User: A helical tyrosine, set among a glutamate and several arginines, marks a site on a Pseudomonas tetratricopeptide repeat protein. How does this 93-residue minibinder meet it?

Target: MRIVTIVVLLTALSGCTRWAMNSNLDHAYRAYQEGDCDRVMLDLSKVDRQSRERRYVQPEVSMLRGQCLERQKLYVDAAQTYQFLMNQYPGSEYAYRARARLDTLAQLGHYPQAQPARPVPAPAPVRNVSVSK

Starting design: GEEELREILEDYERLAAEARRVLEEAEEEEPDEEIVMLYLSVKNQLKNFEDYVEHVKEEGLSEEGLAGLRRVLQSIENAVAELEAYLERKRAQ

Backbone model:
Amino acid sequence: MRIVTIVVLLTALSGCTRWAMNSNLDHAYRAYQEGDCDRVMLDLSKVDRQSRERRYVQPEVSMLRGQCLERQKLYVDAAQTYQFLMNQYPGSEYAYRARARLDTLAQLGHYPQAQPARPVPAPAPVRNVSVSK
Amino acid sequence: GEEELREILEDYERLAAEARRVLEEAEEEEPDEEIVMLYLSVKNQLKNFEDYVEHVKEEGLSEEGLAGLRRVLQSIENAVAELEAYLERKRAQ
């Protein structure tokens, strides 16, 4: 058996896993566009299993999950999902998008918030150590 | 880096101008729950982009941050399109 054949097979297997994860994520977005949040949740569960070694996709998964919960009018659950996303991935674009959703829900009275949570990161004195006192 | 950020900000300025126009159209309509939701979604996403730009600048214009800014622009475009489509449907009633 040739080394080239083995290397091709190994790289193909890695590509199949990444391809499958991306395919299920694409299916989730398509199901979301069709208004089928039950199918979105199923597709995202597949992505969760396929991304255990690819944590970078988790903010995106959480964001889409929260959007579905909103569409289902499960506003407390959606807000909790968005807050989790902001707390766990504060530098992610998805954390900033989740803040926008939280602000919208609060302004509509669907999620009571005495004070809007600050966009991420909060606090950020480390970035401005020489200035903040 | 800087060239890409400039391009993104130029795209944002065009999108923000369109968004403001659609928001003004929404303000002229009789409010309902959907208009208020879509209106606030556009407004809050515009503010979100501005906050995220500052974050990406503070990080040093990483490739991930610049890609994220592009995705936020797409999210705003989608939100504006949704509001505009709803206004068109409401006017056709």
């Amino acid at each position: 058996m040739r080394i080239v054949t083995i290397v091709v097979l190994l790289t193909a297997l890695s590509g199949c896993t990444r391809w499958a994860m991306n395919s299920n994520l694409d299916h989730a977005y398509r199901a979301y566009q069709e208004g089928d949040c039950d199918r979105v949740m199923l597709d995202l569960s597949k992505v969760d299993r396929q991304s255990r070694e690819r944590r970078y996709v988790q903010p995106e998964v959480s964001m889409l999950r929260g959007q579905c919960l909103e569409r289902q009018k499960l506003y407390v659950d959606a807000a909790q999902t968005y807050q989790f996303l902001m707390n766990q991935y504060p530098g992610s674009e998805y954390a900033y998008r989740a803040r926008a959703r939280l602000d919208t829900l609060a302004q509509l009275g669907h999620y009571p918030q005495a004070q809007p949570a600050r966009p991420v990161p909060a606090p950020a004195p480390v970035r401005n150590v020489s200035v903040s006192k | 880096g800087e060239e890409e950020l400039r391009e993104i900000l130029e795209d944002y300025e065009r999108l923000a101008a369109e968004a403001r126009r659609v928001l003004e159209e929404a303000e002229e309509e009789e409010p309902d729950e959907e208009i208020v939701m879509l209106y606030l979604s556009v407004k809050n996403q515009l503010k979100n982009f501005e906050d995220y730009v500052e974050h990406v600048k503070e990080e040093g214009l990483s490739e991930e941050g610049l890609a994220g800014l592009r995705r936020v622009l797409q999210s705003i475009e989608n939100a504006v399109a949704e509001l505009e489509a709803y206004l068109e449907r409401k006017r056709a009633q």

Expert: All structures and effects on binding here are computed, so treat them as plausible estimates rather than measurements. The binder's helix 2 runs from target L108 past A100 to that tyrosine, Y96, while its helix 3 meets target E93 and R97.

User: Does N44A make a tighter or a looser binder than the start?

Expert: Far looser, by prediction. Binder N44, in helix 2, rests against target A100 and hydrogen-bonds to T104 and Q107. Alanine's side chain cannot make those bonds, which may be why the design has no reliable pose. N44 stays.

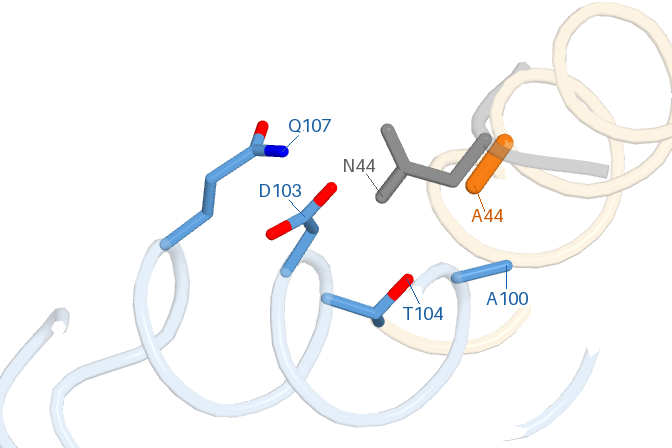
N44A beside target A100, D103, T104 and Q107, with the old side chain gray, the new one orange and target residues blue. Throughout, dashed lines are the polar contacts of just the one model drawn; a bond that most other predictions lack is treated as absent in the text.

User: Do D51G, Y52M and E58S together leave affinity intact?

Expert: No, predicted affinity drops. In helix 2, glycine nearly loses D51's contact with target Y96, methionine still meets target E93 and Y96, and position 58 has no lasting contact either way. Less packing or a more flexible helix could be responsible, but no substitution is isolated.

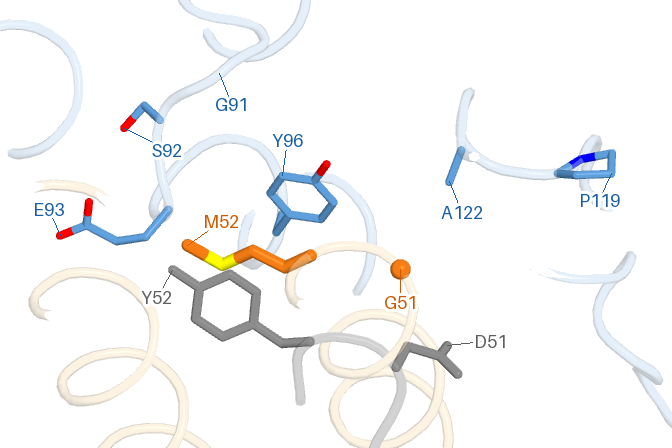
Y52M and D51G near target G91, S92, E93 and Y96.

User: Up, down or flat: how does S75E affect binding?

Expert: Up, in the prediction. Serine in helix 3 only grazes target R97, whereas the longer, negative glutamate lies against it and forms a salt bridge as the pose shifts. That pairing probably explains the gain, and S75E is carried forward.

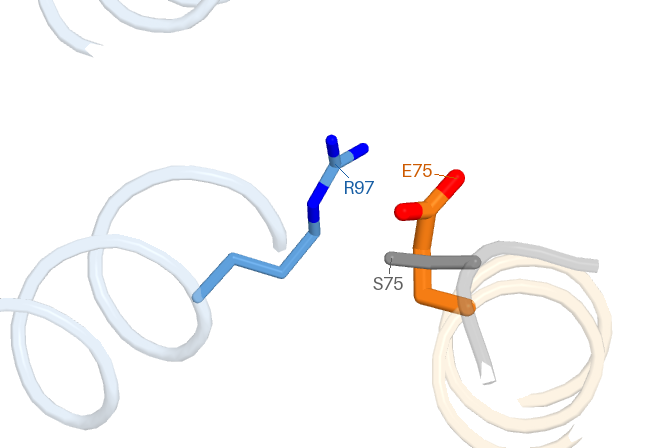
S75E beside target R97.

User: Is K43N an improvement or a regression over the best design so far?

Expert: A predicted regression. Neither side chain at this helix 2 position holds a target contact, so direct contacts don't explain it. The binder does shift, and its V36 leaves target L108.

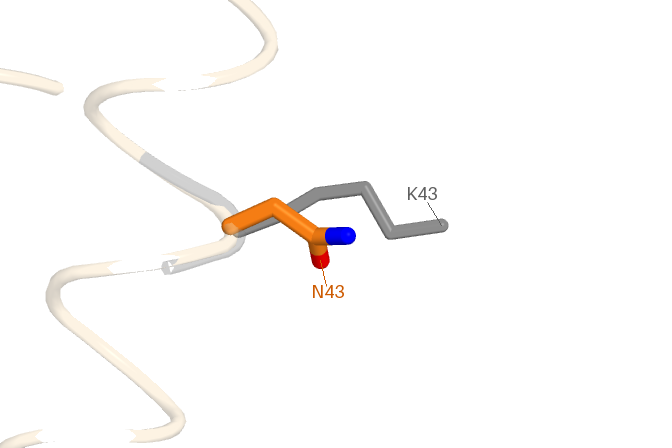
K43N, with the old binder laid onto the new pose and no target residue close enough to draw.

User: Is the design with E50K, Y52F and R71Y tighter or looser?

Expert: Much looser, as modelled. In helix 3, tyrosine still touches target E93 but lacks R71's salt bridge, and binder V72 slips off target R97. In helix 2, F52 keeps target E93 and Y96, while position 50 stays out of contact. The lost charge pair is a plausible but unisolated cause.

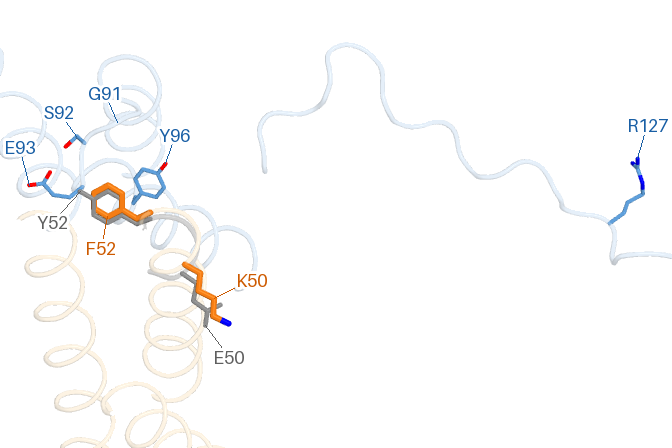
Y52F and E50K with target G91, S92, E93, Y96 and R127.

User: Does affinity survive E50D, D51L and Y52G?

Expert: No, it is predicted to fall sharply, leaving no dependable pose. Beforehand, binder D51 pairs with target R99 and touches Y96, Y52 lies against target E93 and Y96, and E50 has no steady partner. Removing the ring at 52 may leave a hole in the interface.

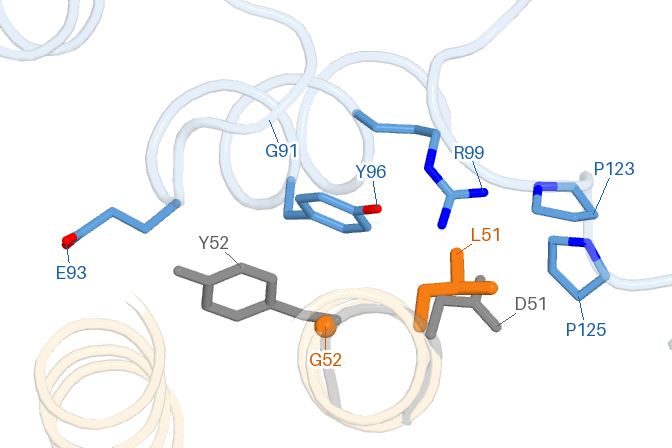
D51L and Y52G laid onto the earlier pose, near target G91, E93, Y96 and R99.

User: Does D51K alone send binding up, down or flat?

Expert: Flat, by prediction. Lysine keeps the contact with target Y96, although target R99 loses both this salt bridge and its hydrogen bond from binder N48. Those links therefore seem dispensable. D51 is retained.

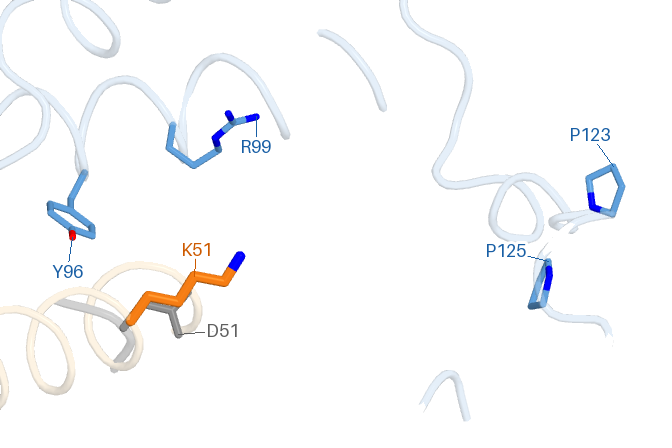
D51K beside target Y96 and R99.

User: Is L40I an improvement or a regression?

Expert: A computed regression. Leucine in helix 2 sits against target Q107 and L108. Isoleucine adds target T104, but the pose moves and binder V36 loses target L108. Branching nearer the backbone may fit this helical position less well, despite the added contact.

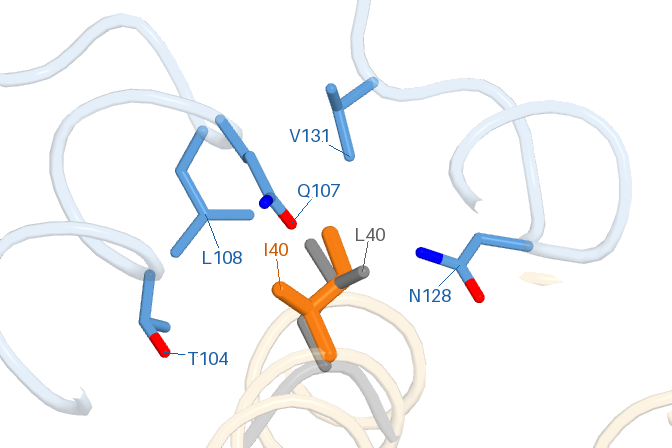
L40I near target T104, Q107 and L108, with the old binder laid onto the new pose.

User: Tighter or looser with G68K, R71L and E75Y?

Expert: Predicted to be far looser, with no trustworthy pose. These helix 3 substitutions remove the charges that pair with target E93 and R97, and put a long side chain where glycine just brushes E93. Any of them could contribute.

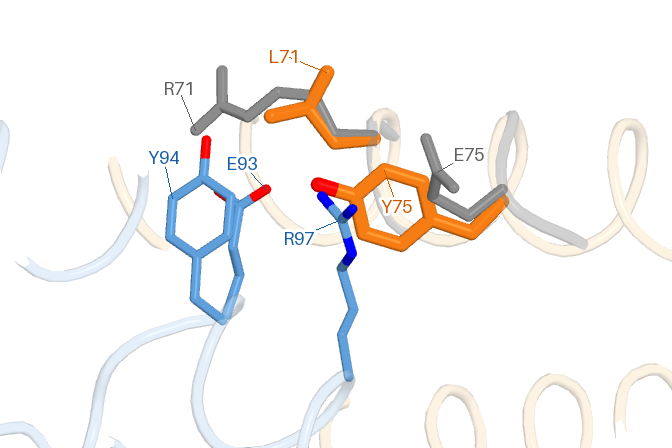
E75Y and R71L laid onto the earlier pose, beside target E93, Y94 and R97.

User: Does M37E leave affinity intact?

Expert: Yes, predicted affinity holds. Glutamate in helix 2 touches target L108 as methionine does, presumably through its carbon stem. Binder V36 loses target L108 here too, so that loss need not be costly. M37 stays.

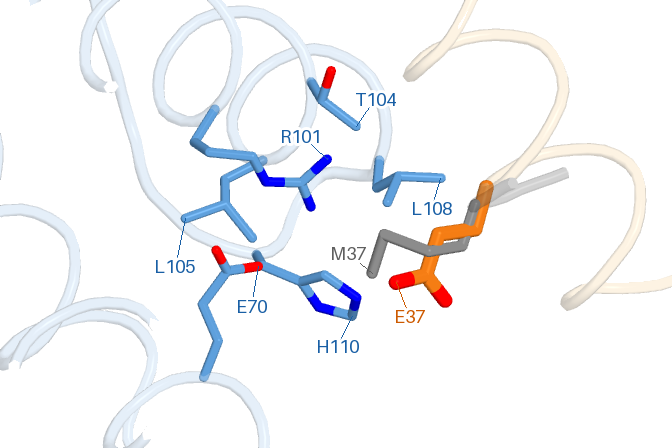
M37E near target R101, T104, L105, L108 and H110.

User: Up, down or flat for G68K by itself?

Expert: Far down, as computed. Lysine makes fuller contact with target E93 than glycine does, but binder R71 stops packing against E93 and V72 leaves target R97. A new hydrogen bond from binder E33 to target H110 doesn't compensate. The lysine probably crowds its helix 3 neighbours out of place.

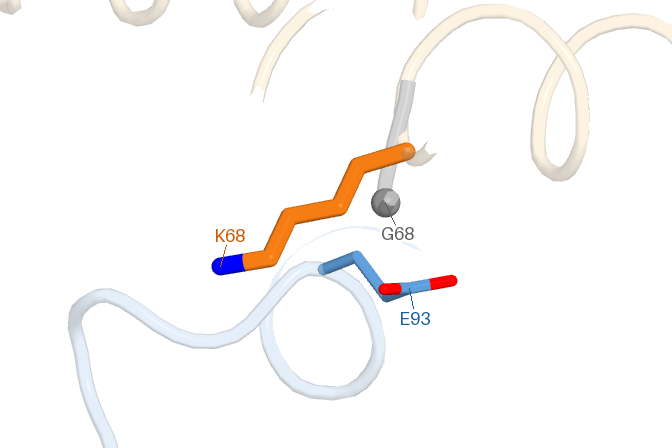
G68K beside target E93.

User: Are Y39R, K43H and R71K together an improvement or a regression?

Expert: A large predicted regression. K71 touches target E93 and hydrogen-bonds to Y94, but arginine's salt bridge is gone. In helix 2, R39 newly skims target P123 and position 43 remains without a partner. Binder V36, N48 and V72 also lose contacts as the pose moves. Positive charge alone may not suffice at 71, though the other substitutions cloud that reading.

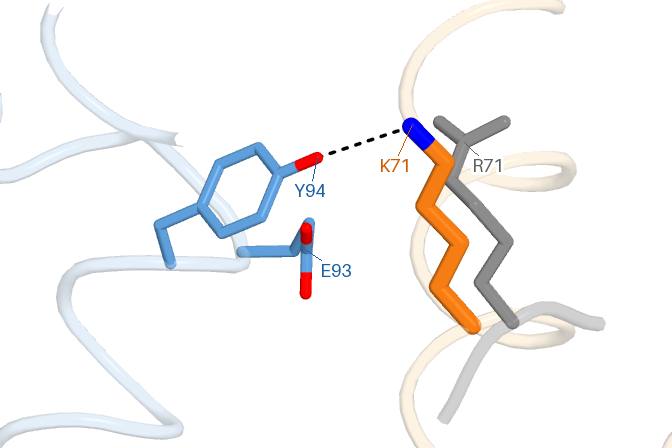
R71K beside target E93 and Y94.

User: Does Y52T bind more tightly or more loosely?

Expert: Far more loosely, by prediction, and its placement becomes uncertain. The small, branched threonine probably cannot span target E93 and Y96 as the tyrosine ring does. The best design so far still carries only S75E.

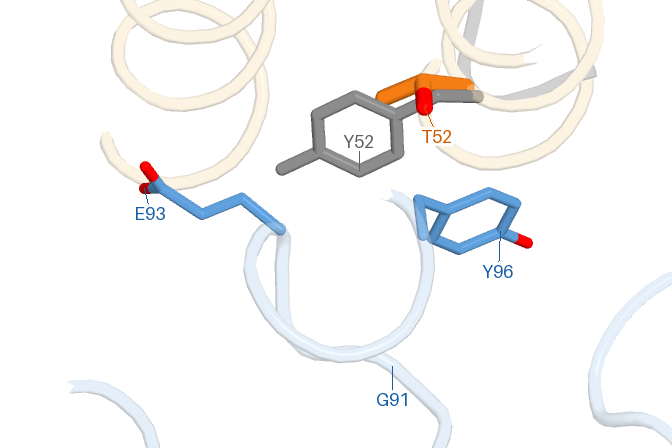
Y52T laid onto the earlier pose, near target G91, E93 and Y96.

User: Is affinity unchanged by Q45L, N48G and G68S?

Expert: No, predicted affinity actually increases, and all three are carried forward. Where Q45 in helix 2 only grazes target A100, leucine nestles against Y96 and A100, with a backbone hydrogen bond to Y96. Glycine gives up N48's hold on target R99 and A100, and S68 settles against target E93.

In the shifted pose, binder Y52 hydrogen-bonds to the target E93 backbone and V72 moves from target R97 to Y96. Binder D51 loses its salt bridge, H55 leaves target Y96, and K47 nears the similarly charged target R99. Better nonpolar packing around Y96 may outweigh these costs, but no single substitution can take the credit.

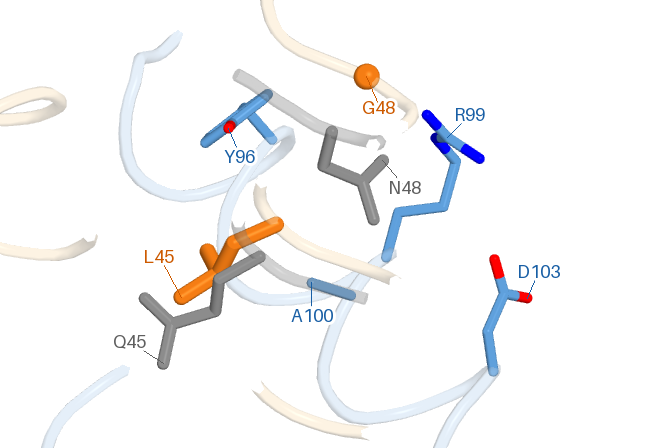
N48G and Q45L beside target Y96, R99, A100 and D103.

User: From there, is binding up, down or flat with M37L?

Expert: Flat, as modelled. Methionine's contact with target L108 gives way to glancing ones with R101, T104 and L108, and binder K47 moves away from target R99. Position 37 again looks tolerant, and methionine stays.

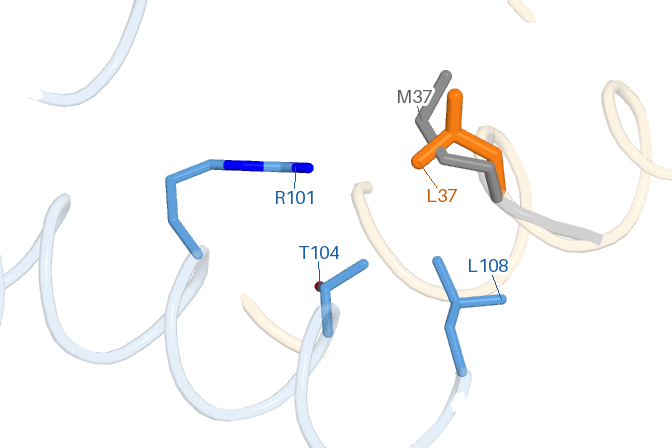
M37L near target R101, T104 and L108.

User: Is Y52F alone an improvement or a regression?

Expert: Neither; it is predicted to perform on par. Phenylalanine loses the hydrogen bond to the target E93 backbone but lies against S92, E93 and Y96. Binder S68 gains a hydrogen bond to target E93, and K47 draws away from target R99. The ring seems to matter more than its hydroxyl. Y52 is kept.

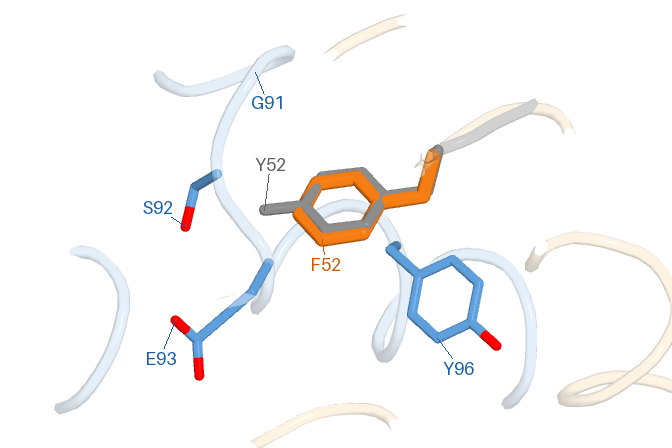
Y52F near target G91, S92, E93 and Y96, with the old binder laid onto the new pose.

User: Tighter or looser with N44L, Y52H and S68K?

Expert: Much looser in the prediction, with no credible pose. Leucine cannot supply N44's hydrogen bonds to target T104 and Q107, histidine offers target Y96 a smaller, more polar ring, and lysine adds bulk beside target E93. Each is a plausible liability.

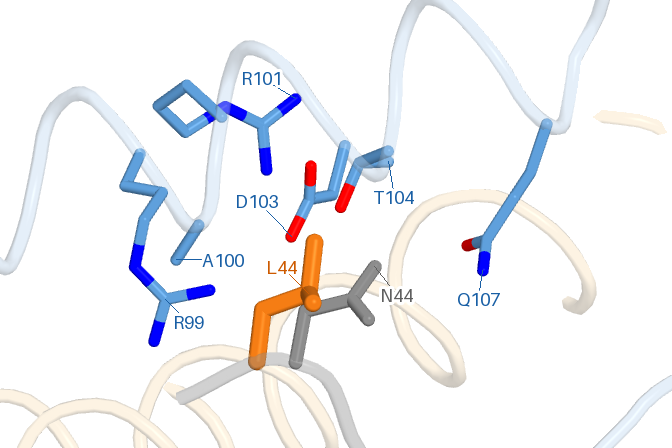
N44L laid onto the earlier pose, near target A100, D103, T104 and Q107.

User: Does V36I preserve affinity?

Expert: Yes, expected affinity is about the same. Though larger, isoleucine in helix 2 only brushes target L108, where valine sits snugly, and the shift separates binder K47 from target R99. Close packing at 36 seems optional. V36 stays.

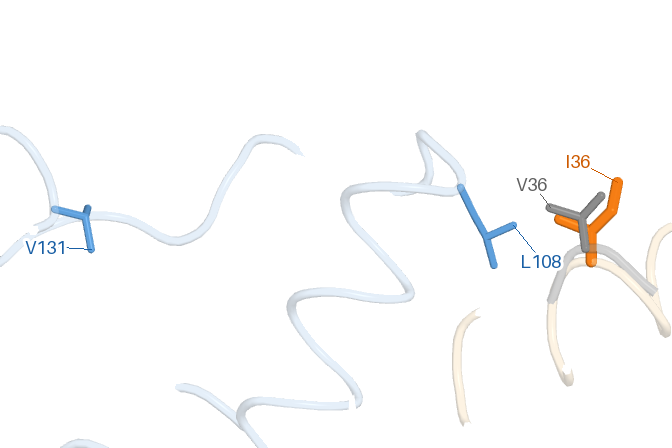
V36I beside target L108 and V131.

User: Up, down or flat for Y52F, S68G and I76Y?

Expert: Flat, by prediction, so none is kept. F52 holds target E93 and Y96 without the hydrogen bond, G68 merely skims E93, and Y76 in helix 3 loses isoleucine's faint touch on Y96. Binder L45 leaves target Y96 while binder D51 and H55 engage it, and K47 parts from target R99. These exchanges may balance out.

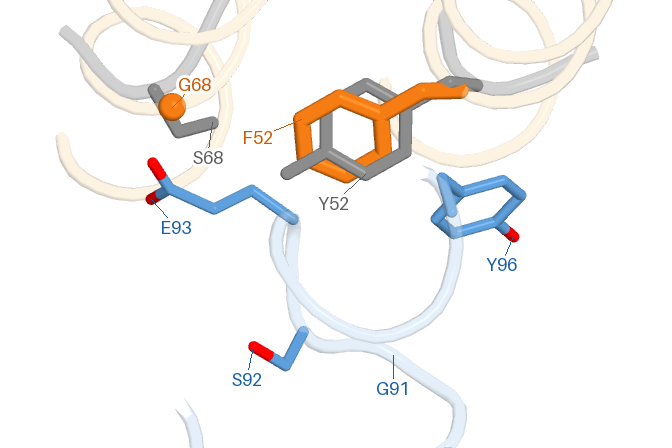
Y52F and S68G near target G91, S92, E93 and Y96.

User: Which design is best overall?

Expert: The one carrying Q45L, N48G, G68S and S75E, which is predicted to bind far better than the start.

Its sequence: GEEELREILEDYERLAAEARRVLEEAEEEEPDEEIVMLYLSVKNLLKGFEDYVEHVKEEGLSEEGLASLRRVLQEIENAVAELEAYLERKRAQ

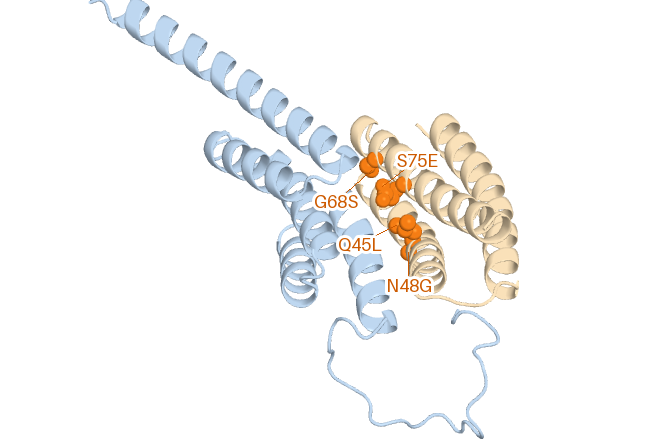
The whole final complex, with the target pale blue, the binder pale orange and side chains that differ from the start as orange spheres.

User: What does this target want from a binder?

Expert: On binder helix 2, the predictions favor asparagine at 44 to hydrogen-bond with target T104 and Q107, leucine at 40 against target Q107 and L108, and tyrosine or phenylalanine at 52 across target E93 and Y96. On helix 3, they favor complementary charges: glutamate at 75 for target R97 and, judging only from combined substitutions, arginine at 71 for target E93. Position 68 suits a small residue, glycine or serine, and L45, G48 and S68 are favored as a set.

Binder positions 36, 37 and 51 tolerate the single substitutions tried. The predictions argue against isoleucine at 40 and asparagine at 43, and strongly against alanine at 44, threonine at 52 and lysine at 68.